# Varying an antibody Fv against cellulose synthase operon protein D

The starting design is an antibody Fv that sits against cellulose synthase operon protein D from Enterobacteriaceae, using both VH and VL. Every structure, gain, loss and tie described here is computed rather than measured.

Target: MNDAQLLKYFQSQQTQPGWFSLLHIMIESMVANAGEEESRQFLVQMGDTLAGRFPLPVARTVGELETQINGRLAIFNWGYIDIEASETAMLIRHMALPVPGEEAQQASWNNAFSAVLEGVYARWIRDQGGKPHVSLWRESSPSTTVVHFRYQISR

Starting design: VH: QVQLVQSGAEVKKPGASVKVSCKASGYTFTDRNMHWVRQAPGQGLEWIGYIDNHDGKAYYNQKFKNRVTMTRDTSTSTAYMELSRLRSEDTAVYYCARQTSTLWPDGGDLDIWGQGTTLTVSS VL: DIQMTQSPSSLSASVGDRVTITCKASQSITSGSKKFLNWYQQKPGKAPKLLIYAASYLESGVPSRFSGSGSGTDFTLTISPVQAEDFATYYCQQIYSKPLTFGAGTKLELK

Structure prediction before any mutation:
């Protein structure tokens, strides 16, 4: 198995048959019934709730926060992150996102899952002592398996 | 090994000024805020303020704002606290202390402390 | 300013005892799940030593006989079992808002 085949094999292992298909159908049904904006808001809230059920230990450095987030993501098999911090912002680069095997479904899945992750990261950062009024948002999606989020430190 | 070494004891008259130094070693000085805390004889701890060693911006307890100045020299990894218009009530041990957390700029967990500098203000 | 009230101001204990020291803030020092309270130990002639941060997390190298708990305005430091080296003065500190403030201290003495 070459490197490209191995990568595809591991990507397929992130999406348990049945459960992933059901989740995707639930998201599609939500959008069909409530519309994209209301569905997005609900998905962010689901992420917030999920993060509340899986709290992080207190972190005192960006490196500690990164390690603890990666510990939780490894349990979920949701890939991994790095955090690039500056005086005014944290850039969270999420890599190896689980994606559906069918290309036609990947963009809608990425939008929905990114909304969940916005909720997750906003909640985890707030619980670390981030200001409640400070925003976290999806900044870019360089590929179907990579999404970047920005948290503004000074607002 | 991380260490904060302060300047020696000072005896001053009322109305004078004092400048206490705190030399850091064993870590990147500009990565951590430096706090100053004092303790009068037989009394508890009182926070004076902190300086961001990276940009030199200081934040003072309002009680001391018009009398205290905090500075630093990044080339010698040394923080300074100057207290002016001294009174007998300023008699205390003055500590520098390193902020542990770098995640948030205004943390206050103080993991490494200097040995203290005794200031005596008497006529 | 947030006032920190410690009790008792002093107490006596024997080696092996369980000791509880309390610290009460004049307003809540918890935001979300973050608790903005630290505990320090100070021995005579020495600088304070950080024991506990975020109310319940042990600083590296601190023995597990020290523990902290609480939320909102009410916090406790527990030492169990007390050992000979634990006779010292203990301070709580809030870091929720400036100015940062400490409790008046609790002196733990050998009975």
């Amino acid at each position: 198995m070459n490197d490209a085949q191995l990568l595809k094999y591991f990507q397929s292992q992130q999406t348990q048959p049945g459960w992933f298909s059901l989740l995707h159908i639930m998201i599609e049904s939500m959008v069909a019934n409530a519309g994209e904006e209301e569905s997005r808001q609900f998905l962010v809230q689901m992420g917030d709730t999920l993060a509340g059920r899986f709290p992080l230990p207190v972190a005192r450095t960006v490196g500690e926060l990164e390690t603890q987030i990666n510990g939780r993501l490894a349990i979920f098999n949701w890939g991994y992150i790095d955090i690039e911090a500056s005086e005014t912002a944290m850039l969270i680069r999420h890599m190896a996102l689980p994606v559906p095997g069918e290309e036609a479904q990947q963009a809608s899945w990425n939008n929905a899952f990114s909304a969940v992750l916005e909720g997750v990261y906003a909640r985890w950062i707030r619980d670390q002592g981030g200001k409640p009024h400070v925003s976290l948002w999806r900044e870019s999606s360089p590929s179907t398996t990579v999404v970047h989020f920005r948290y503004q430190i000074s607002r | 090994q991380v260490q904060l070494v302060q300047s020696g004891a000072e005896v001053k008259k009322p109305g004078a000024s004092v400048k206490v130094s705190c030399k850091a070693s064993g870590y990147t000085f500009t990565d951590r805020n430096m706090h100053w805390v004092r303790q009068a004889p037989g009394q508890g701890l009182e926070w004076i303020g902190y300086i961001d060693n990276h940009d030199g911006k200081a934040y003072y307890n309002q009680k001391f704002k018009n009398r205290v100045t905090m500075t630093r020299d990044t080339s010698t990894s040394t923080a300074y606290m100057e207290l002016s218009r001294l009174r007998s009530e300023d008699t205390a041990v003055y500590y520098c202390a390193r902020q542990t957390s770098t995640l948030w700029p205004d943390g206050g967990d103080l993991d490494i402390w200097g040995q203290g500098t005794t200031l005596t203000v008497s006529s | 300013d947030i006032q920190m009230t410690q009790s008792p101001s002093s107490l006596s204990a024997s080696v092996g005892d369980r000791v509880t020291i309390t610290c009460k803030a004049s307003q809540s020092i918890t935001s979300g799940s973050k608790k903005f309270l630290n505990w320090y130990q100070q021995k005579p002639g020495k600088a304070p030593k950080l024991l506990i941060y975020a109310a319940s997390y042990l600083e590296s190298g601190v023995p597990s006989r020290f523990s902290g708990s609480g939320s909102g305005t009410d916090f406790t430091l527990t030492i169990s079992p007390v050992q000979a080296e634990d006779f010292a003065t203990y301070y709580c500190q809030q870091i929720y808002s400036k100015p940062l403030t400490f409790g008046a201290g609790t002196k733990l003495e050998l009975k």

Numbering is sequential along each chain, without an antibody scheme. In VH, CDR-H3 runs along target Arg60 and sets Trp104 among largely nonpolar residues, while CDR-H2 reaches target Glu87. In VL, CDR-L2 covers target Val58 and forms a salt bridge to Arg60, while CDR-L1 lies beside target Asp127 to Gly129. Each variant is made from the best design so far, called the parent.

## 1. VH His54 and VL Tyr53

This variant has threonine in place of VH His54, which hydrogen-bonds to target Glu87, and alanine in place of VL Tyr53, a framework residue against target Arg60. Predicted recognition of the target is poorer than in the parent. No reliable pose emerges. Both shorter side chains may lose contacts, but their effects cannot be separated.

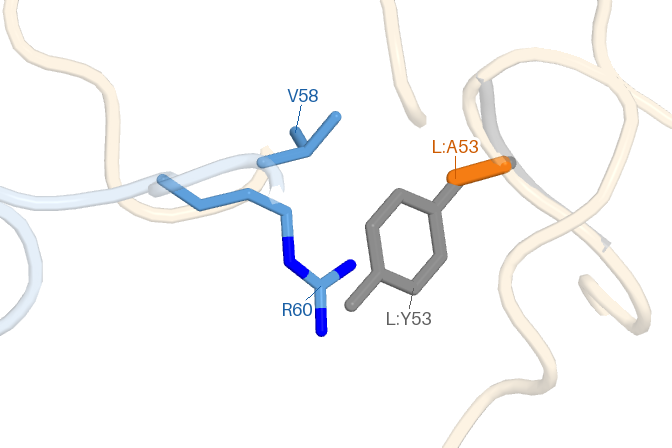
Alanine (orange) in place of VL Tyr53 (gray), overlaid on the parent's pose, with target Val58 and Arg60 (blue). In every panel, a dashed line is a polar contact in that particular model; the discussion ignores those that don't recur across predictions.

## 2. VH Asn53

Arginine goes in place of VH Asn53, a CDR-H2 residue without a lasting target contact. The bottom line is poorer predicted binding. The variant's placement is uncertain, so contacts offer no explanation.

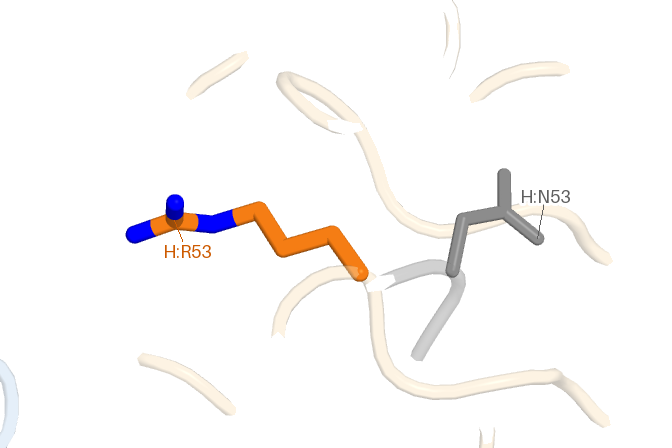
Arginine in place of VH Asn53, with no target residue near enough to draw.

## 3. VH Asp109

Isoleucine goes in place of VH Asp109, which grazes target Arg60. Following the swap, modelled binding is reduced. The geometry is unresolved, but removing a negative charge near arginine plausibly costs electrostatic attraction.

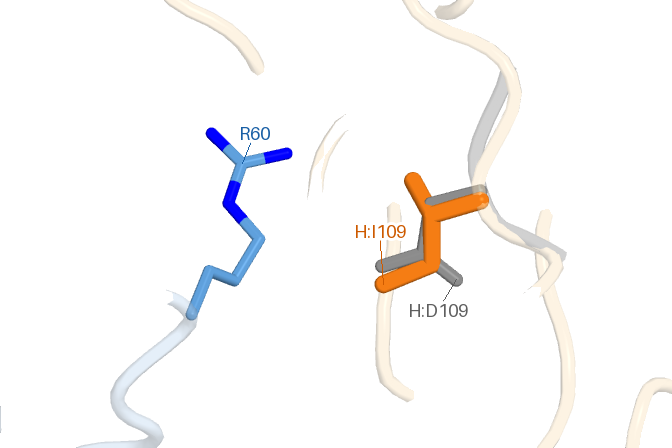
Isoleucine in place of VH Asp109, overlaid on the parent's pose, with target Arg60.

## 4. VH Ser101

Tryptophan goes in place of VH Ser101, which touches target Arg60 and hydrogen-bonds to its backbone. As far as predicted binding goes, the swap is detrimental. No dependable pose results; the indole may be too large for so close an approach.

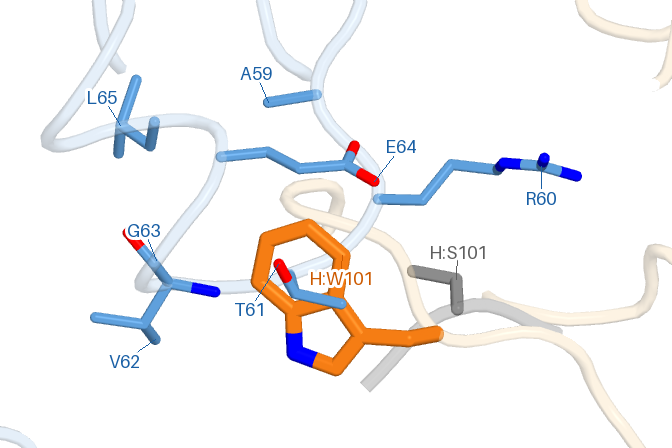
Tryptophan in place of VH Ser101, overlaid on the parent's pose, with target Ala59 to Leu65.

## 5. VH Leu103

Tyrosine goes in place of VH Leu103, which lies along target Ala59 to Val62 and pairs backbone to backbone with Arg60. What this produces is weaker predicted binding. The new contacts are uncertain, but a longer, polar-tipped ring probably fits less well than leucine.

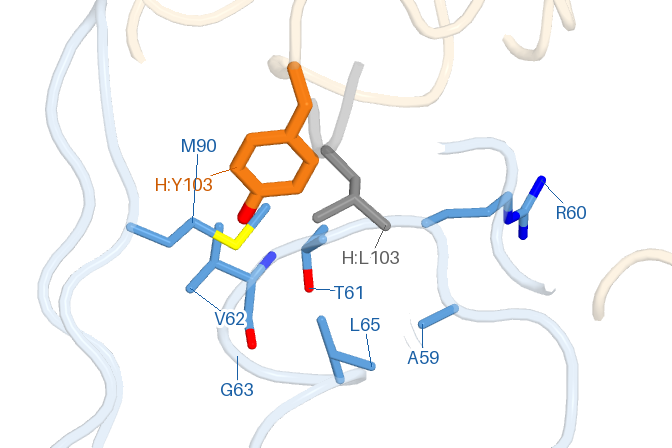
Tyrosine in place of VH Leu103, overlaid on the parent's pose, with target Ala59 to Gly63, Leu65 and Met90.

## 6. VH Asp106

Threonine goes in place of VH Asp106, which brushes target Lys131. In this variant, computed recognition is poorer than in the parent. Without a trustworthy pose, lost attraction to the lysine is only a possible reason.

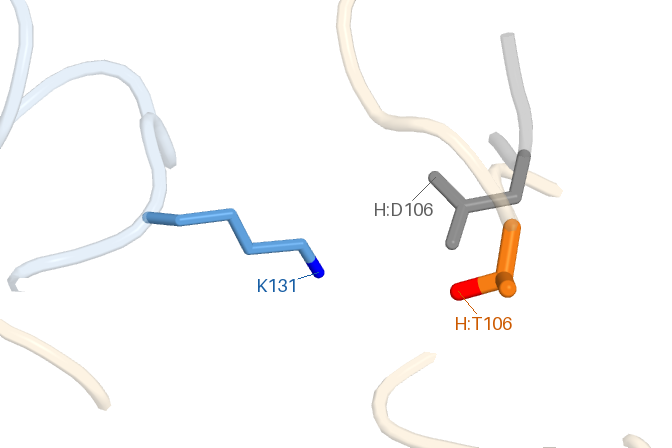
Threonine in place of VH Asp106, overlaid on the parent's pose, with target Lys131.

## 7. VH Thr100

Glycine goes in place of VH Thr100, which rests against target Arg60. The result is improved predicted binding, and this variant becomes the parent.

Glycine hardly reaches Arg60, but VH Pro105 now meets target Ile153, and VL Lys34 hydrogen-bonds to the backbone of target Gln128. Removing a branched side chain probably frees CDR-H3 and lets the Fv settle more favorably.

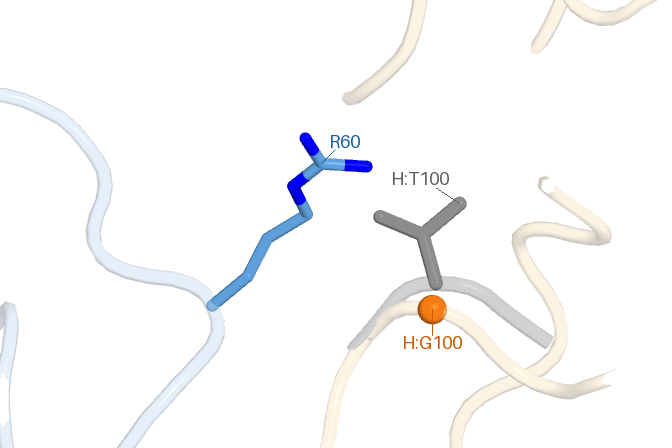
Glycine in place of VH Thr100, with target Arg60.

## 8. VH Trp104 and VL Tyr57

Leucine goes in place of VH Trp104, and phenylalanine in place of VL Tyr57. The tryptophan touches target Met90, Ile125, Gln128 to Gly130 and Tyr151, and hydrogen-bonds to the Gln128 backbone. The tyrosine touches target Val58 and bonds to its backbone.

After these swaps, predicted binding is greatly reduced, and no convincing pose remains. Leucine probably underfills the tryptophan's site, and phenylalanine lacks a hydrogen-bonding hydroxyl; either or both could be responsible.

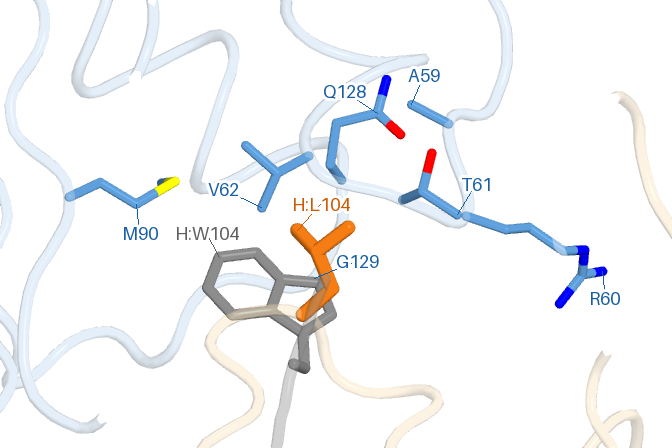
Leucine in place of VH Trp104, with target Ala59 to Val62, Met90, Gln128 and Gly129.

## 9. VL Ser33

Histidine goes in place of VL Ser33, which touches target Asp127 and hydrogen-bonds to its backbone. For predicted binding, the swap is roughly neutral, and the parent stays. Histidine also touches and bonds to Asp127, so it may serve much as serine does. VH Leu103 and Pro105 lose contact with target Leu65 and Ile153, respectively, at no evident net cost.

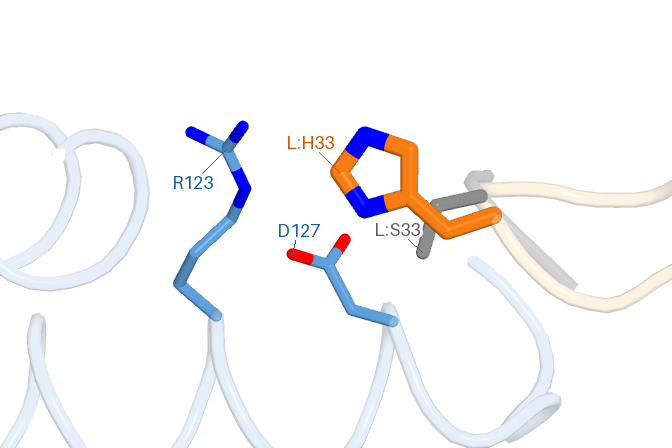
Histidine in place of VL Ser33, with target Arg123 and Asp127.

## 10. VH Asp106

Tyrosine goes in place of VH Asp106, at the fringe of target Lys131. The swap produces weaker modelled binding. Tyrosine lies against target Gly129 and Lys131 and hydrogen-bonds to the Gly129 backbone. Since threonine also loses here, the negative charge may matter more than added contact.

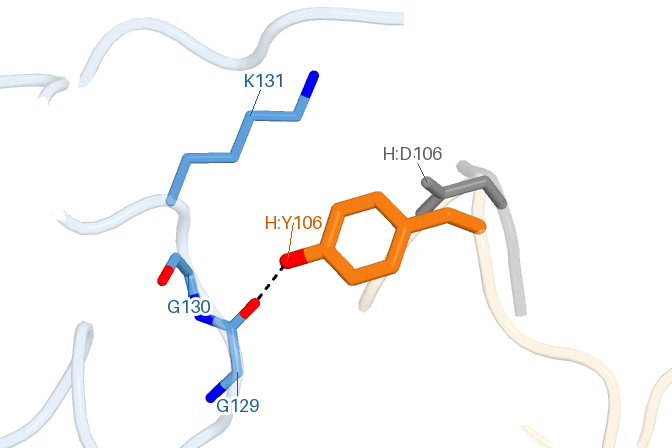
Tyrosine in place of VH Asp106, with target Gly129, Gly130 and Lys131.

## 11. VH Asn53

Arginine again goes in place of VH Asn53, which still has no consistent target contact. Predicted recognition is greatly improved over the parent, and the swap is carried forward.

Arginine forms a salt bridge with target Glu87, VH Asp52 gains one with target Arg155, and VH Asp55 no longer crowds the like-charged Glu87. Better charge pairing is the likely reason. The same swap loses in variant 2, which differs only at VH position 100, so its benefit appears to depend on the glycine there.

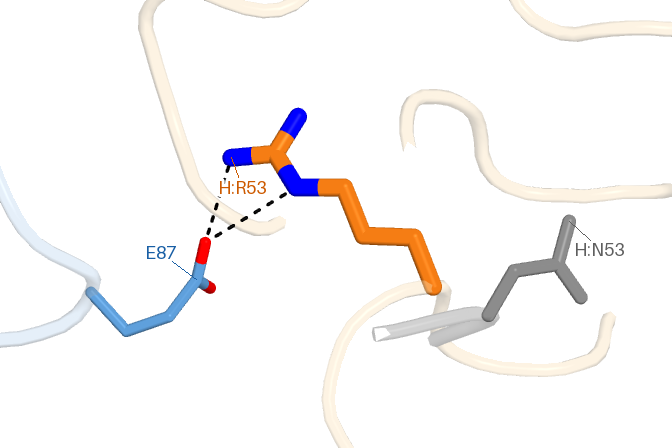
Arginine in place of VH Asn53, with target Glu87.

## 12. VH Arg53

Tyrosine goes in place of VH Arg53, the salt-bridge partner of target Glu87. The bottom line is poorer computed binding, so arginine stays. Tyrosine finds no stable contact. VH His54 gains a hydrogen bond to Glu87 and VH Asp52 no longer sits near that like charge, but these apparently cannot replace the salt bridge.

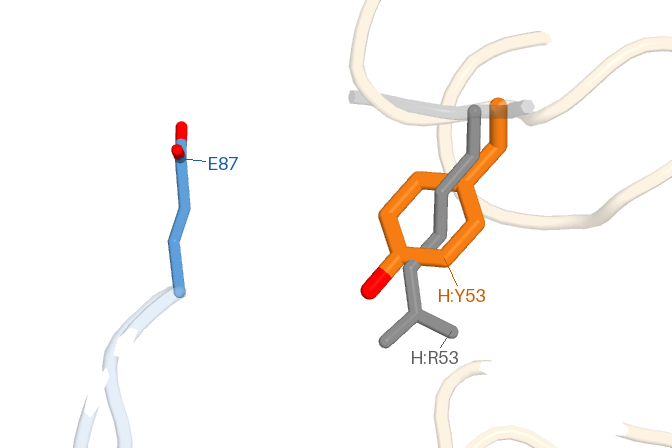
Tyrosine in place of VH Arg53, with target Glu87.

## 13. VL Gly32 and VL Lys34

Aspartate goes in place of VL Gly32, which has no regular target contact, and tyrosine in place of VL Lys34, which touches target Gln128 and Gly129. Following these swaps, predicted binding is enhanced, and both enter the parent.

The aspartate forms a salt bridge with target Arg126, while the tyrosine keeps lysine's neighbors and adds target Val58. VL Tyr53 also reaches Val58, VL Ser33 trades packing for a hydrogen bond at target Asp127, and VH Thr102 adds a bond to the target Arg60 backbone, although VH Leu103 leaves target Ala59. Charge pairing and aromatic packing may both help, but neither swap is tested alone.

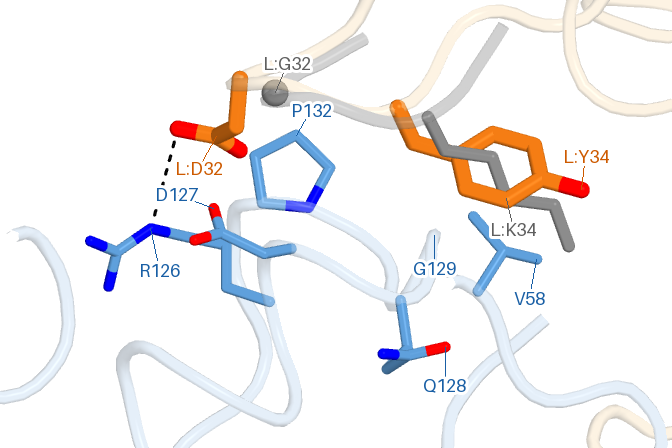
Aspartate in place of VL Gly32 and tyrosine in place of VL Lys34, with target Val58, Arg126 to Gly129 and Pro132.

## 14. VH Ser101 and VH Pro105

Proline goes in place of VH Ser101, which hydrogen-bonds to the target Arg60 backbone, and serine in place of VH Pro105, which touches target Ile153. As far as modelled binding goes, the pair is strongly detrimental.

The new proline touches Arg60 without bonding, and VH Thr102 loses its added bond. The new serine exchanges Ile153 for a hydrogen bond to target Arg155. Moving a proline probably reshapes the loop, though either swap could dominate.

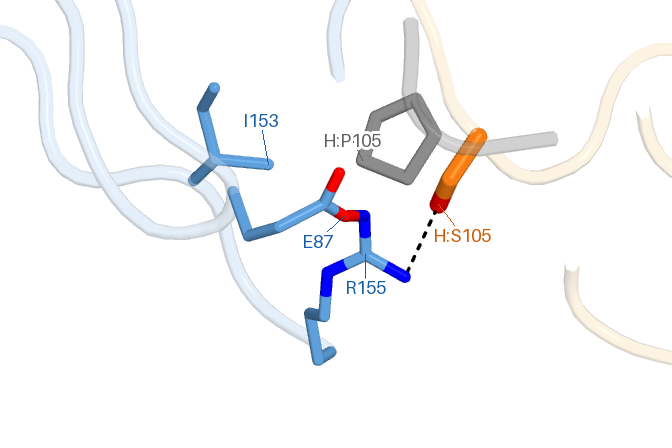
Serine in place of VH Pro105, with target Glu87, Ile153 and Arg155.

## 15. VH Thr102 and VL Tyr57

Glutamine goes in place of VH Thr102, and phenylalanine in place of VL Tyr57; the old residues hydrogen-bond to the backbones of target Arg60 and Val58, respectively. What the pair produces is much weaker predicted binding.

Glutamine keeps the backbone pairing and touches target Thr61, but loses threonine's additional bond. Phenylalanine touches Val58 without bonding and leaves target Pro57. VH Ser101 and Arg53 also lose their target partners, although VH Asp106 gains a salt bridge to target Lys131. Lost hydrogen bonds may shift the whole interface, with each swap's share unknown.

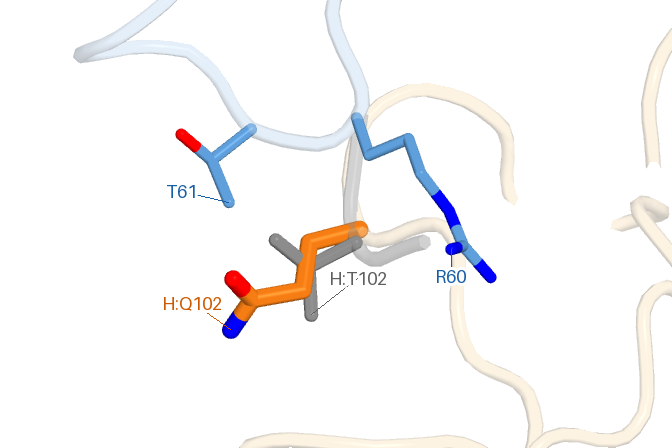
Glutamine in place of VH Thr102, with target Arg60 and Thr61.

## What the target wants from a binder

The best design is variant 13, with VH Arg53 and Gly100 and VL Asp32 and Tyr34. It is predicted to bind far better than the start.

Final design: VH: QVQLVQSGAEVKKPGASVKVSCKASGYTFTDRNMHWVRQAPGQGLEWIGYIDRHDGKAYYNQKFKNRVTMTRDTSTSTAYMELSRLRSEDTAVYYCARQGSTLWPDGGDLDIWGQGTTLTVSS VL: DIQMTQSPSSLSASVGDRVTITCKASQSITSDSYKFLNWYQQKPGKAPKLLIYAASYLESGVPSRFSGSGSGTDFTLTISPVQAEDFATYYCQQIYSKPLTFGAGTKLELK

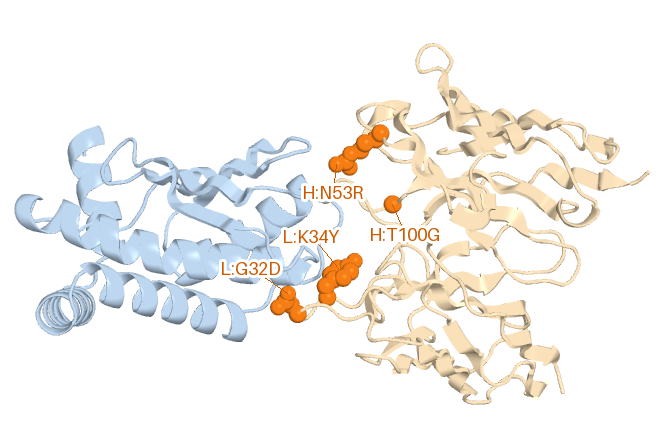
The final complex, with the target pale blue, the binder pale orange and side chains differing from the start as orange spheres.

At the center, the predictions favor a CDR-H3 with glycine at VH 100 and small, polar Ser101 and Thr102 bonding to the target Arg60 backbone. Nonpolar VH Leu103, Trp104 and Pro105 then cover the surface around target Val62, Met90, Tyr151 and Ile153. VL tyrosines 34, 53 and 57 gather around target Val58, the last bonding to its backbone.

Around this core, they favor complementary charges: VH Arg53 for target Glu87, provided VH Gly100 is present; VH Asp52 for target Arg155; VL Asp32 for target Arg126; and VH Asp109 and VL Glu59 for target Arg60.

They disfavor bulky aromatics at VH 101 and 103 and uncharged replacements for VH Asp106 and Asp109. On the less direct evidence of paired swaps, they also argue against shrinking VH Trp104, moving the CDR-H3 proline or removing the hydroxyl of VL Tyr57.